Q: The target is a PDZ domain of human Disks large homolog 1: EITLERGNSGLGFSIAGGTDNPHIGDDSSIFITKIITGGAAAQDGRLRVNDCILRVNEVDVRDVTHSKAVEALKEAGSIVRLYVKRR

The starting binder is an antibody Fv: VH: QVQLVQSGAEVKKPGSSVKVSCKASGYTFTSYTMSWVRQAPGQGLEWIGGIATDNGIANYNAKFQGRVTITVDKSTTTAYMELSSLRSEDTAVYFCAREDSTFEPLAMDVWGQGTTVTVSS VL: DIQMTQSPSSLSASVGDRVTITCKASQSIIFHLAWYQQKPGKAPKFLIYAASKRGSGVPDRFSGSGSGTDFTLTISSLQPEDFATYFCQQDIDDPYTFGQGTKLEIK

Structure prediction before any mutation:
């Protein structure tokens, strides 16, 4: 579990995946594609590219569409608890 | 109407510095990253660096590290790029562009009009 | 640095034609690929983000596809206003890099 505090610039990472992923691959998991310099994730230092996000606060994102995962992250509030699995 | 309005054209001598401004309006300035990109005459586009406008943390293309400083003034919603030790190959049009920092990053969706910097002896 | 290579460097086409421009990355950028349109003397105009998603107000004749290293921009029915130079850009890693451009001219 990783807890991030959202600043005005957001959490500072990008994701790919989802059950309806029109962009990428054969994997439906939500995973991190980029850690943005200066963002909350970079300052925390624990997240890595290719980590899979399993849950955002109380929202399970193991088997959801990409847009649902984005919505969960956007609606998570200022303190965001991420349950991640490293591949 | 989202706008980025840049300062006017500059003619500079080798070895000097230039500071280009980019005034943002029509959106929440601190919600977007600001990037700087240049284009030499007849050439493609080259990213110089960017800045997280809420905390002032900048990142730079290593090609320009040590010569470029990117800053913001939140009170005037203005970004600045200063390039020092100018050479003739720095002659280019310099653009500011905002980038959405969401979890599905947008490209540079709004661009300034460009500032022509000419470096000649 | 991630090198972005576009093909072709230029092409001529007629109004109504279907046009495909390709962009190849020197290493995987997953889906971190954008497309821009630029006319002479103007700033680039944003078209496509995340490899395939159209920006707001972008006509649906523009479409993007691809992932990993190989990407395409397709214009399904060329209009007079589409004659311009097109650039791809990766945003997965610093420094962000652009393709060298593809100049699309009227035949």
């Amino acid at each position: 579990e990783i807890t991030l505090e959202r600043g005005n610039s957001g959490l500072g990472f990008s994701i790919a995946g989802g059950t309806d992923n029109p962009h990428i691959g054969d994997d439906s998991s939500i995973f991190i594609t980029k850690i943005i310099t200066g963002g909350a994730a970079a300052q925390d230092g624990r997240l890595r590219v290719n980590d899979c996000i399993l849950r955002v606060n109380e929202v399970d994102v193991r088997d959801v569409t990409h847009s649902k995962a984005v919505e969960a992250l956007k609606e998570a509030g200022s303190i965001v608890r991420l349950y991640v699995k490293r591949r | 109407q989202v706008q980025l309005v840049q300062s006017g054209a500059e003619v500079k001598k080798p070895g000097s510095s230039v500071k280009v401004s980019c005034k943002a309006s029509g959106y929440t300035f601190t919600s977007y990253t600001m990037s700087w990109v240049r284009q030499a005459p007849g050439q493609g586009l080259e990213w110089i660096g960017g800045i997280a406008t809420d905390n002032g943390i900048a990142n730079y293309n290593a090609k320009f590290q040590g010569r470029v400083t990117i800053t913001v003034d939140k009170s005037t919603t203005t970004a600045y790029m200063e390039l020092s030790s100018l050479r003739s190959e720095d002659t280019a049009v310099y653009f500011c562009a905002r980038e959405d920092s969401t979890f599905e990053p947008l490209a540079m969706d709004v661009w300034g009009q460009g500032t022509t910097v000419t470096v000649s002896s | 640095d991630i090198q972005m290579t576009q093909s072709p460097s230029s092409l001529s086409a007629s109004v109504g034609d279907r046009v495909t421009i390709t962009c190849k990355a020197s290493q995987s950028i997953i889906f971190h690929l954008a497309w821009y349109q630029q006319k002479p003397g103007k700033a680039p105009k944003f078209l496509i983000y995340a490899a395939s998603k159209r920006g707001s107000g972008v006509p649906d004749r523009f479409s993007g596809s691809g992932s990993g290293t190989d990407f395409t921009l397709t214009i399904s029915s060329l209009q007079p206003e589409d004659f311009a130079t097109y650039f791809c850009q990766q945003d997965i890693d610093d420094p962000y890099t652009f393709g060298q451009g593809t100049k699309l001219e009227i035949k």

Where do they meet?

A: All structures and binding outcomes here are computed predictions, with no assay behind them. HC and LC mark the antibody's heavy and light chains, each numbered sequentially.

HC F103, in CDR-H3, sits in a groove among target L11, F13, L73 and K74, its backbone hydrogen-bonded to that of target I15. CDR-H2 meets the target loops carrying N8, S9, T37 and G38, while the LC covers the target strands around A16, T33 and K34. This design is our first baseline, and any design that improves on the baseline replaces it.

Q: Would HC D100S, LC G55A and LC Y96W together make binding worse or better?

A: Worse, by prediction, so the baseline stays. HC D100 and LC G55 have no stable target contact, whereas LC Y96 hydrogen-bonds to target K34. Tryptophan lacks that hydroxyl, but the variant cannot be placed reliably on the target, and no single substitution can be blamed.

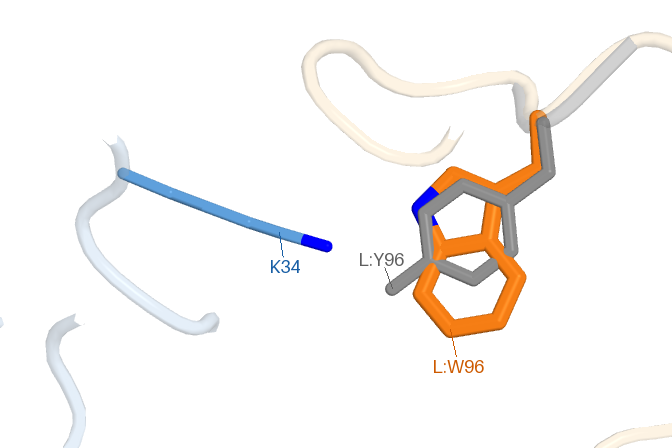
LC Y96W is shown beside target K34, with the old side chain gray, the new one orange and the target blue. Here and below, any dashes link polar atoms that lie close in one sampled model; some don't hold up in repeat predictions, and the text doesn't count them.

Q: LC I92L would impair recognition of the target. True?

A: Not true; predicted recognition stays steady, and the baseline keeps isoleucine. This CDR-L3 residue only grazes target T33 and K34, so a similar hydrophobic side chain plausibly changes little. The variant's placement is too uncertain to describe its contacts.

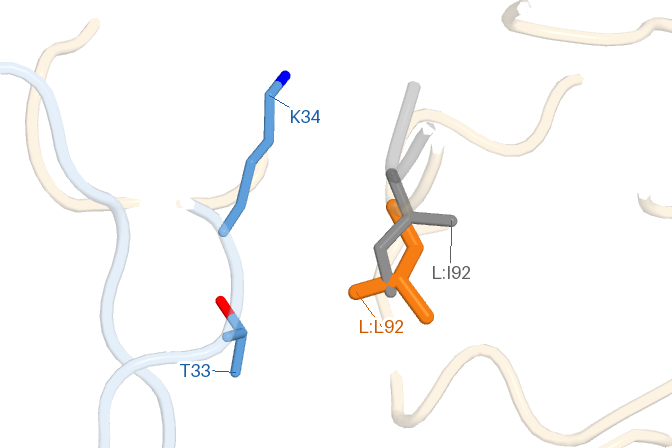
LC I92L is shown with target T33 and K34.

Q: Could LC Y96E cost the binder some of its grip?

A: No, the modelled grip tightens slightly, and this becomes the baseline. In CDR-L3, the tyrosine's hydrogen bond to target K34 gives way to a salt bridge. A negative carboxylate probably suits the positive lysine a little better than a neutral hydroxyl does.

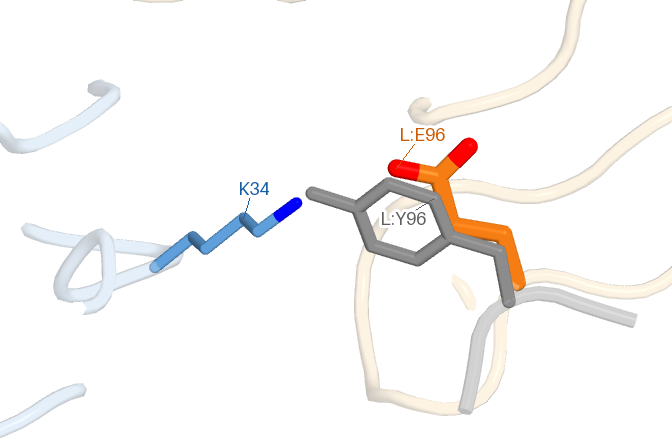
LC Y96E is shown with target K34.

Q: If we swap in HC T33Y, does the binder hold on any differently?

A: Yes, it is predicted to hold on better, and the substitution is kept. The short CDR-H1 threonine makes no lasting contact, while tyrosine reaches target I36. HC L106 also settles against that isoleucine, and the HC E104 backbone gains a hydrogen bond to target S14. Covering a hydrophobic loop residue is a likely source of the gain.

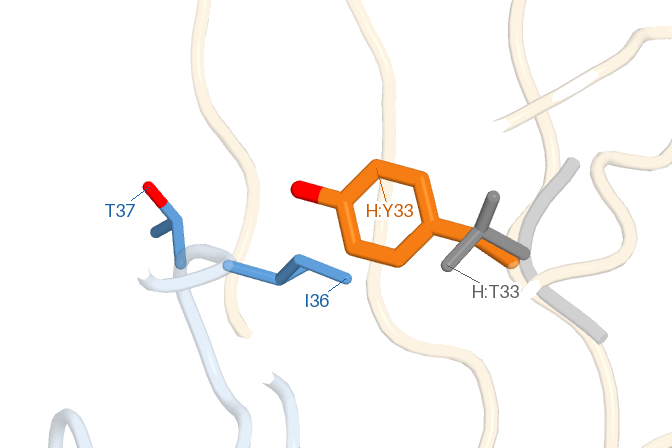
HC T33Y is shown with target I36 and T37.

Q: HC A58T, HC S101Q and LC F31H together: good idea or bad idea for binding?

A: Good idea; predicted affinity rises slightly, and all three join the baseline. HC T58 brushes target T37, where alanine had no regular contact. HC Q101 lies against target I36, which serine hardly reached. In CDR-L1, LC F31 rested against target I15, A16 and H66; histidine keeps the A16 contact and hydrogen-bonds to the I15 backbone. This design alone cannot divide the credit.

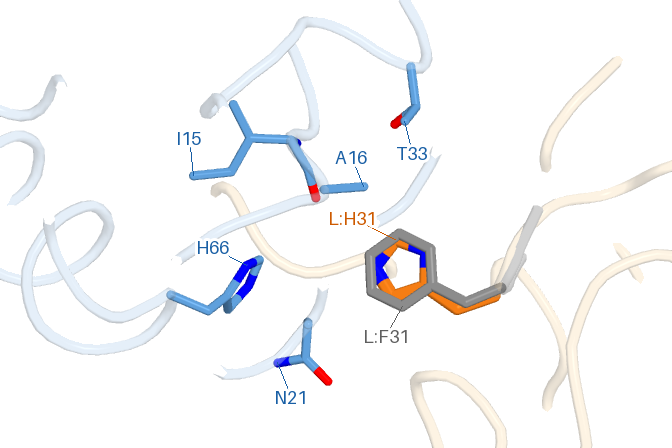
LC F31H is shown with target I15, A16, N21, T33 and H66.

Q: Would HC D54Q make binding worse or better?

A: Neither, in the predictions, so aspartate stays. In CDR-H2 it hydrogen-bonds to target S9 and the backbone of target N8 and S9, while glutamine keeps only the N8 backbone bond. New hydrogen bonds from HC Y33 to the target G39 backbone and from HC N55 to target Q43 may compensate.

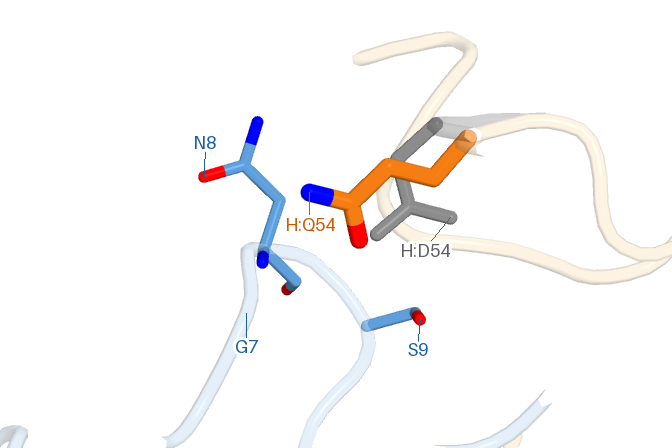
HC D54Q is shown with target G7, N8 and S9.

Q: HC P105G would impair recognition. True?

A: Not true; predicted recognition improves, and glycine enters the baseline. Either residue only skims target S14, but the neighbors change: the HC T102 backbone hydrogen-bonds to that serine, and HC E104 leans against target H66. Glycine's backbone freedom may let CDR-H3 settle better, despite lost hydrogen bonds from HC D54 and LC H31 to the target backbone.

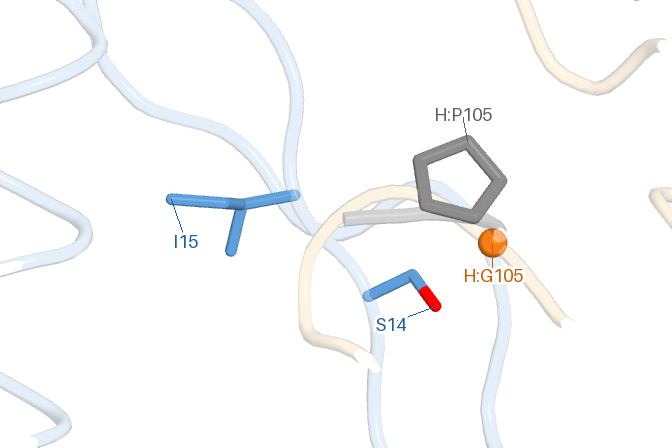
HC P105G is shown with target S14 and I15.

Q: Could HC T102V, LC H31F and LC I92L together cost some grip?

A: Yes, the computed grip loosens, and none is kept. HC V102 loses the backbone hydrogen bond to target S14, LC F31 meets target A16 as histidine did, and LC L92 presses closer to target T33. HC E104 also leaves target V70. LC I92L was neutral on an earlier baseline, which casts suspicion on the other two without separating them.

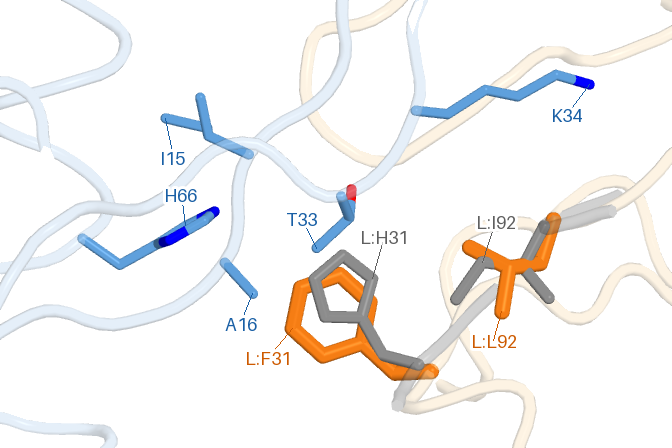
LC H31F and LC I92L are shown with target I15, A16, T33, K34 and H66.

Q: With HC L106G, does the binder hold on any differently?

A: Not really; the predicted hold is as before, and leucine stays. Glycine gives up this CDR-H3 position's contact with target I36, while LC H32 gains one with target K34. The leucine side chain therefore seems dispensable, even though it touches the target.

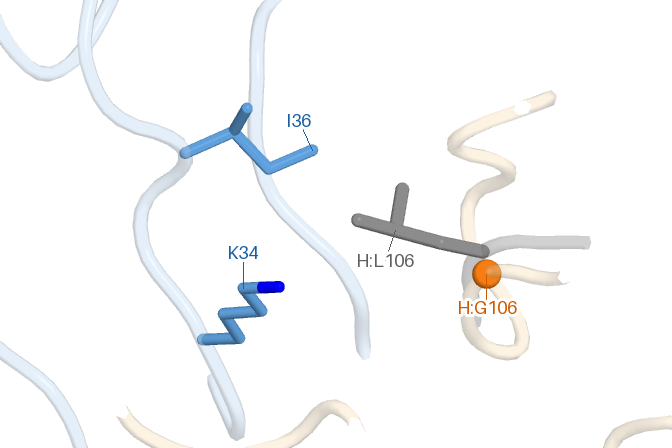
HC L106G is shown with target K34 and I36.

Q: HC T102H: good idea or bad idea?

A: Neither, really. Modelled binding holds steady, and the baseline is unchanged. Histidine makes the same backbone hydrogen bond to target S14 as threonine. A main-chain bond can survive a new side chain, provided the loop keeps a suitable shape.

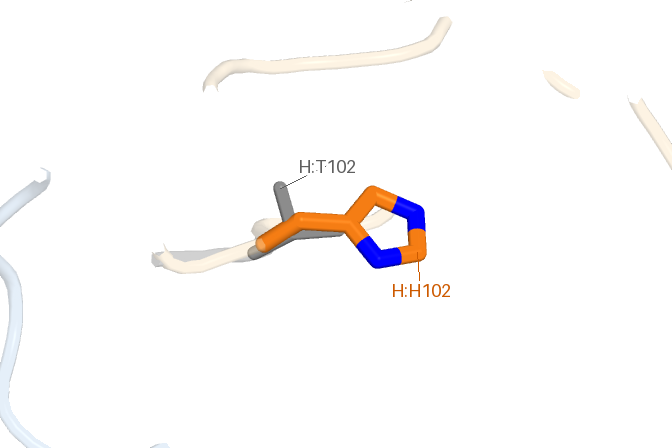
HC T102H is shown, with no target residue near enough to draw.

Q: Would HC L106D make binding worse or better?

A: Neither, as computed, so it is not carried forward. Aspartate trades leucine's contact with target I36 for a salt bridge to target K34. That lysine already pairs with LC D94, so another acidic partner may add little.

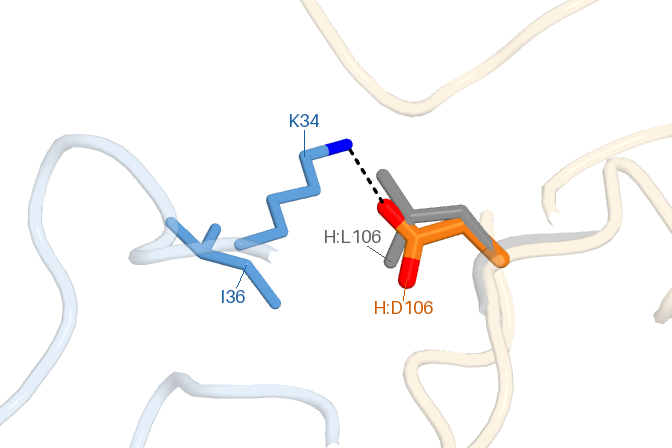
HC L106D is shown with target K34 and I36.

Q: Combining HC E104W, LC D91Q and LC I92N would impair recognition. True?

A: True, predicted recognition is severely impaired, and the baseline stands. HC E104 hydrogen-bonds to target H66 and lies against both H66 and V70; tryptophan merely rests on the histidine. LC Q91 retains its backbone hydrogen bond to target K34, and LC N92 remains peripheral, but LC D94 loses its salt bridge to that lysine. Removing two negative charges or adding bulk beside the target helix could matter, though the substitutions cannot be judged individually.

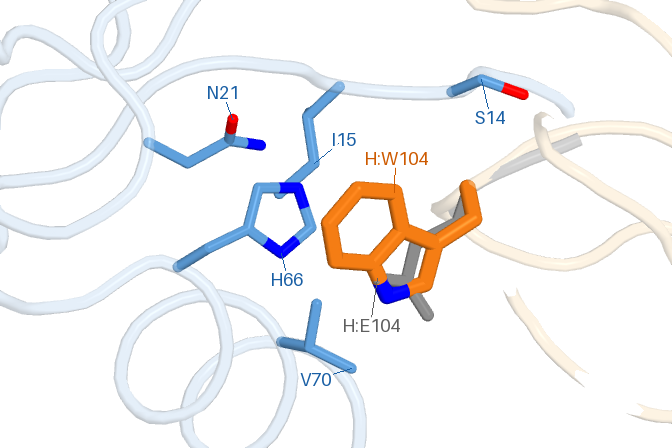
HC E104W is shown with target S14, I15, N21, H66 and V70.

Q: Could HC M108L cost the binder some grip?

A: No, the expected grip stays as before, and methionine remains. Neither residue at this CDR-H3 position consistently touches the target. Elsewhere, HC Y33 gains contact with target I36 as HC L106 loses it, apparently with little net effect.

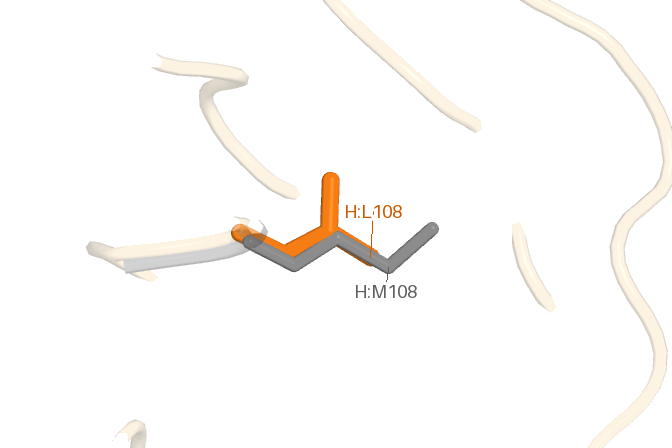
HC M108L is shown, with no target residue within drawing range.

Q: If we swap in HC G105S, does the hold change?

A: Yes, the binder is predicted to lose some hold, so glycine stays. Serine likewise only grazes target S14. Contacts shift elsewhere: HC F103 gains one with target I15, while HC A52 and I57 lose theirs with target G38 and Q43. Since glycine outperforms both proline and serine, the loop may need a turn that is easiest without a side chain.

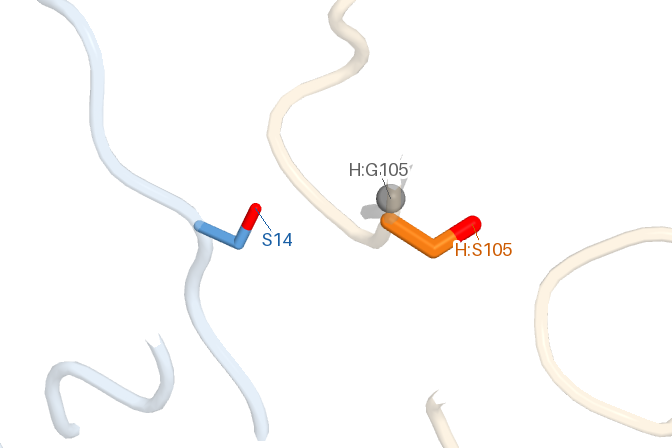
HC G105S is shown with target S14.

Q: HC L106P: good idea or bad idea?

A: Bad idea; predicted binding drops sharply, and leucine stays. Proline loses the contact with target I36, but glycine and aspartate did so harmlessly. More likely, its ring constrains the CDR-H3 backbone unfavorably. In keeping with that, HC E104 no longer lies against target H66 or V70.

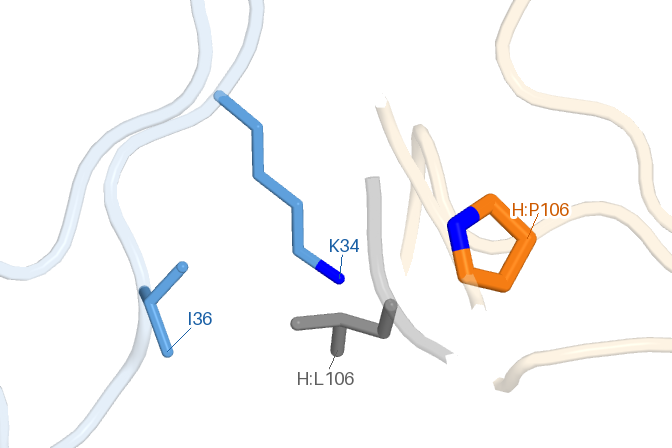
HC L106P is shown with target K34 and I36.

Q: Would LC H31F on its own make binding worse or better?

A: Worse, by prediction, so histidine stays. Phenylalanine keeps the target A16 contact and even adds target H66, so its own contacts do not explain the drop. Elsewhere, hydrogen bonds from HC S31 and D54 to the target N8–S9 loop disappear. The result suggests that this position contributed to both earlier combinations that changed it.

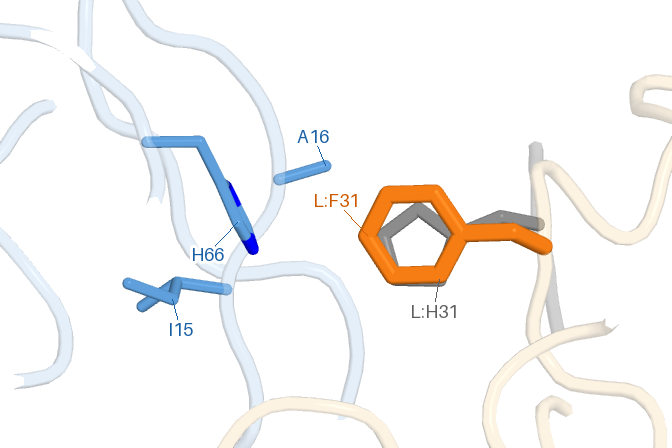
LC H31F is shown with target I15, A16 and H66.

Q: LC D94Y would impair recognition. True?

A: Not true; recognition is predicted to improve, and this becomes the baseline. The CDR-L3 aspartate's salt bridge to target K34 goes, but tyrosine lies along target K34 and T37 and hydrogen-bonds to the T37 backbone. HC Y33 also gains contacts with target S9, I36 and the G39 backbone, while HC L106 leaves I36. A ring that covers surface and offers a hydroxyl may be worth more here than the charge pair.

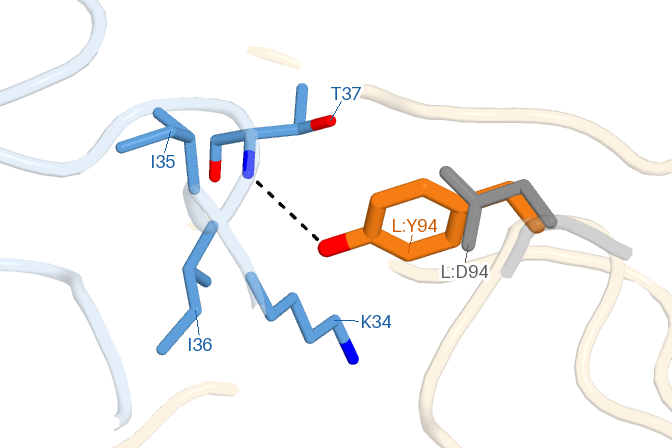
LC D94Y is shown with target K34, I35, I36 and T37.

Q: Which design is best overall?

A: The one carrying HC T33Y, A58T, S101Q and P105G with LC F31H, D94Y and Y96E: VH: QVQLVQSGAEVKKPGSSVKVSCKASGYTFTSYYMSWVRQAPGQGLEWIGGIATDNGITNYNAKFQGRVTITVDKSTTTAYMELSSLRSEDTAVYFCAREDQTFEGLAMDVWGQGTTVTVSS VL: DIQMTQSPSSLSASVGDRVTITCKASQSIIHHLAWYQQKPGKAPKFLIYAASKRGSGVPDRFSGSGSGTDFTLTISSLQPEDFATYFCQQDIDYPETFGQGTKLEIK

Its predicted binding is far better than the starting design's, with moderate confidence in the modelled interface.

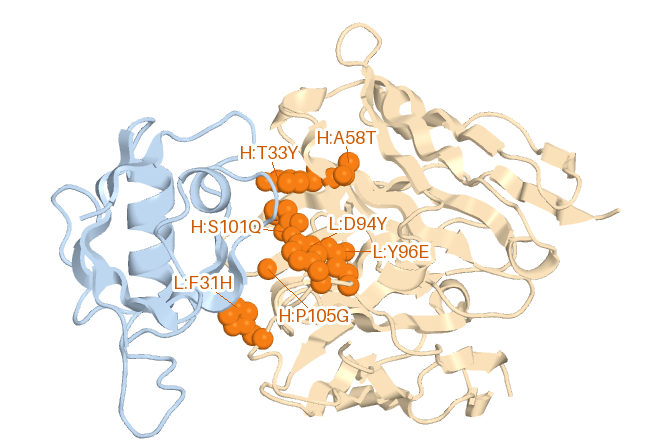
The whole final complex is shown with the target pale blue, the binder pale orange and the side chains that differ from the start as orange spheres.

Q: What does this target want from a binder?

A: The predictions favor a CDR-H3 that fits the groove. HC F103 supplies an aromatic ring among target L11, F13, V70, L73 and K74, although no design tests a replacement. Its backbone and that of HC T102 bond to target I15 and S14, and HC E104 offers a polar partner to target H66. Glycine is preferred at HC 105.

Around the groove, they favor tyrosines at HC 33 and LC 94, which cover target I36, K34 and T37 and hydrogen-bond to the loop backbone there. HC Q101 and CDR-H2 flank that loop, while LC I30, H32 and D91 engage target T33 and K34. Histidine is preferred to phenylalanine at LC 31. Glutamate is slightly favored at LC 96, though its salt bridge is not evident in the final interface.

The predictions argue against proline at HC 105 or 106, serine at HC 105, and the combinations containing HC E104W or LC Y96W. They give no reward for another salt bridge to target K34 from HC 106, suggesting that loop shape and close surface fit count for more here than added charge pairs.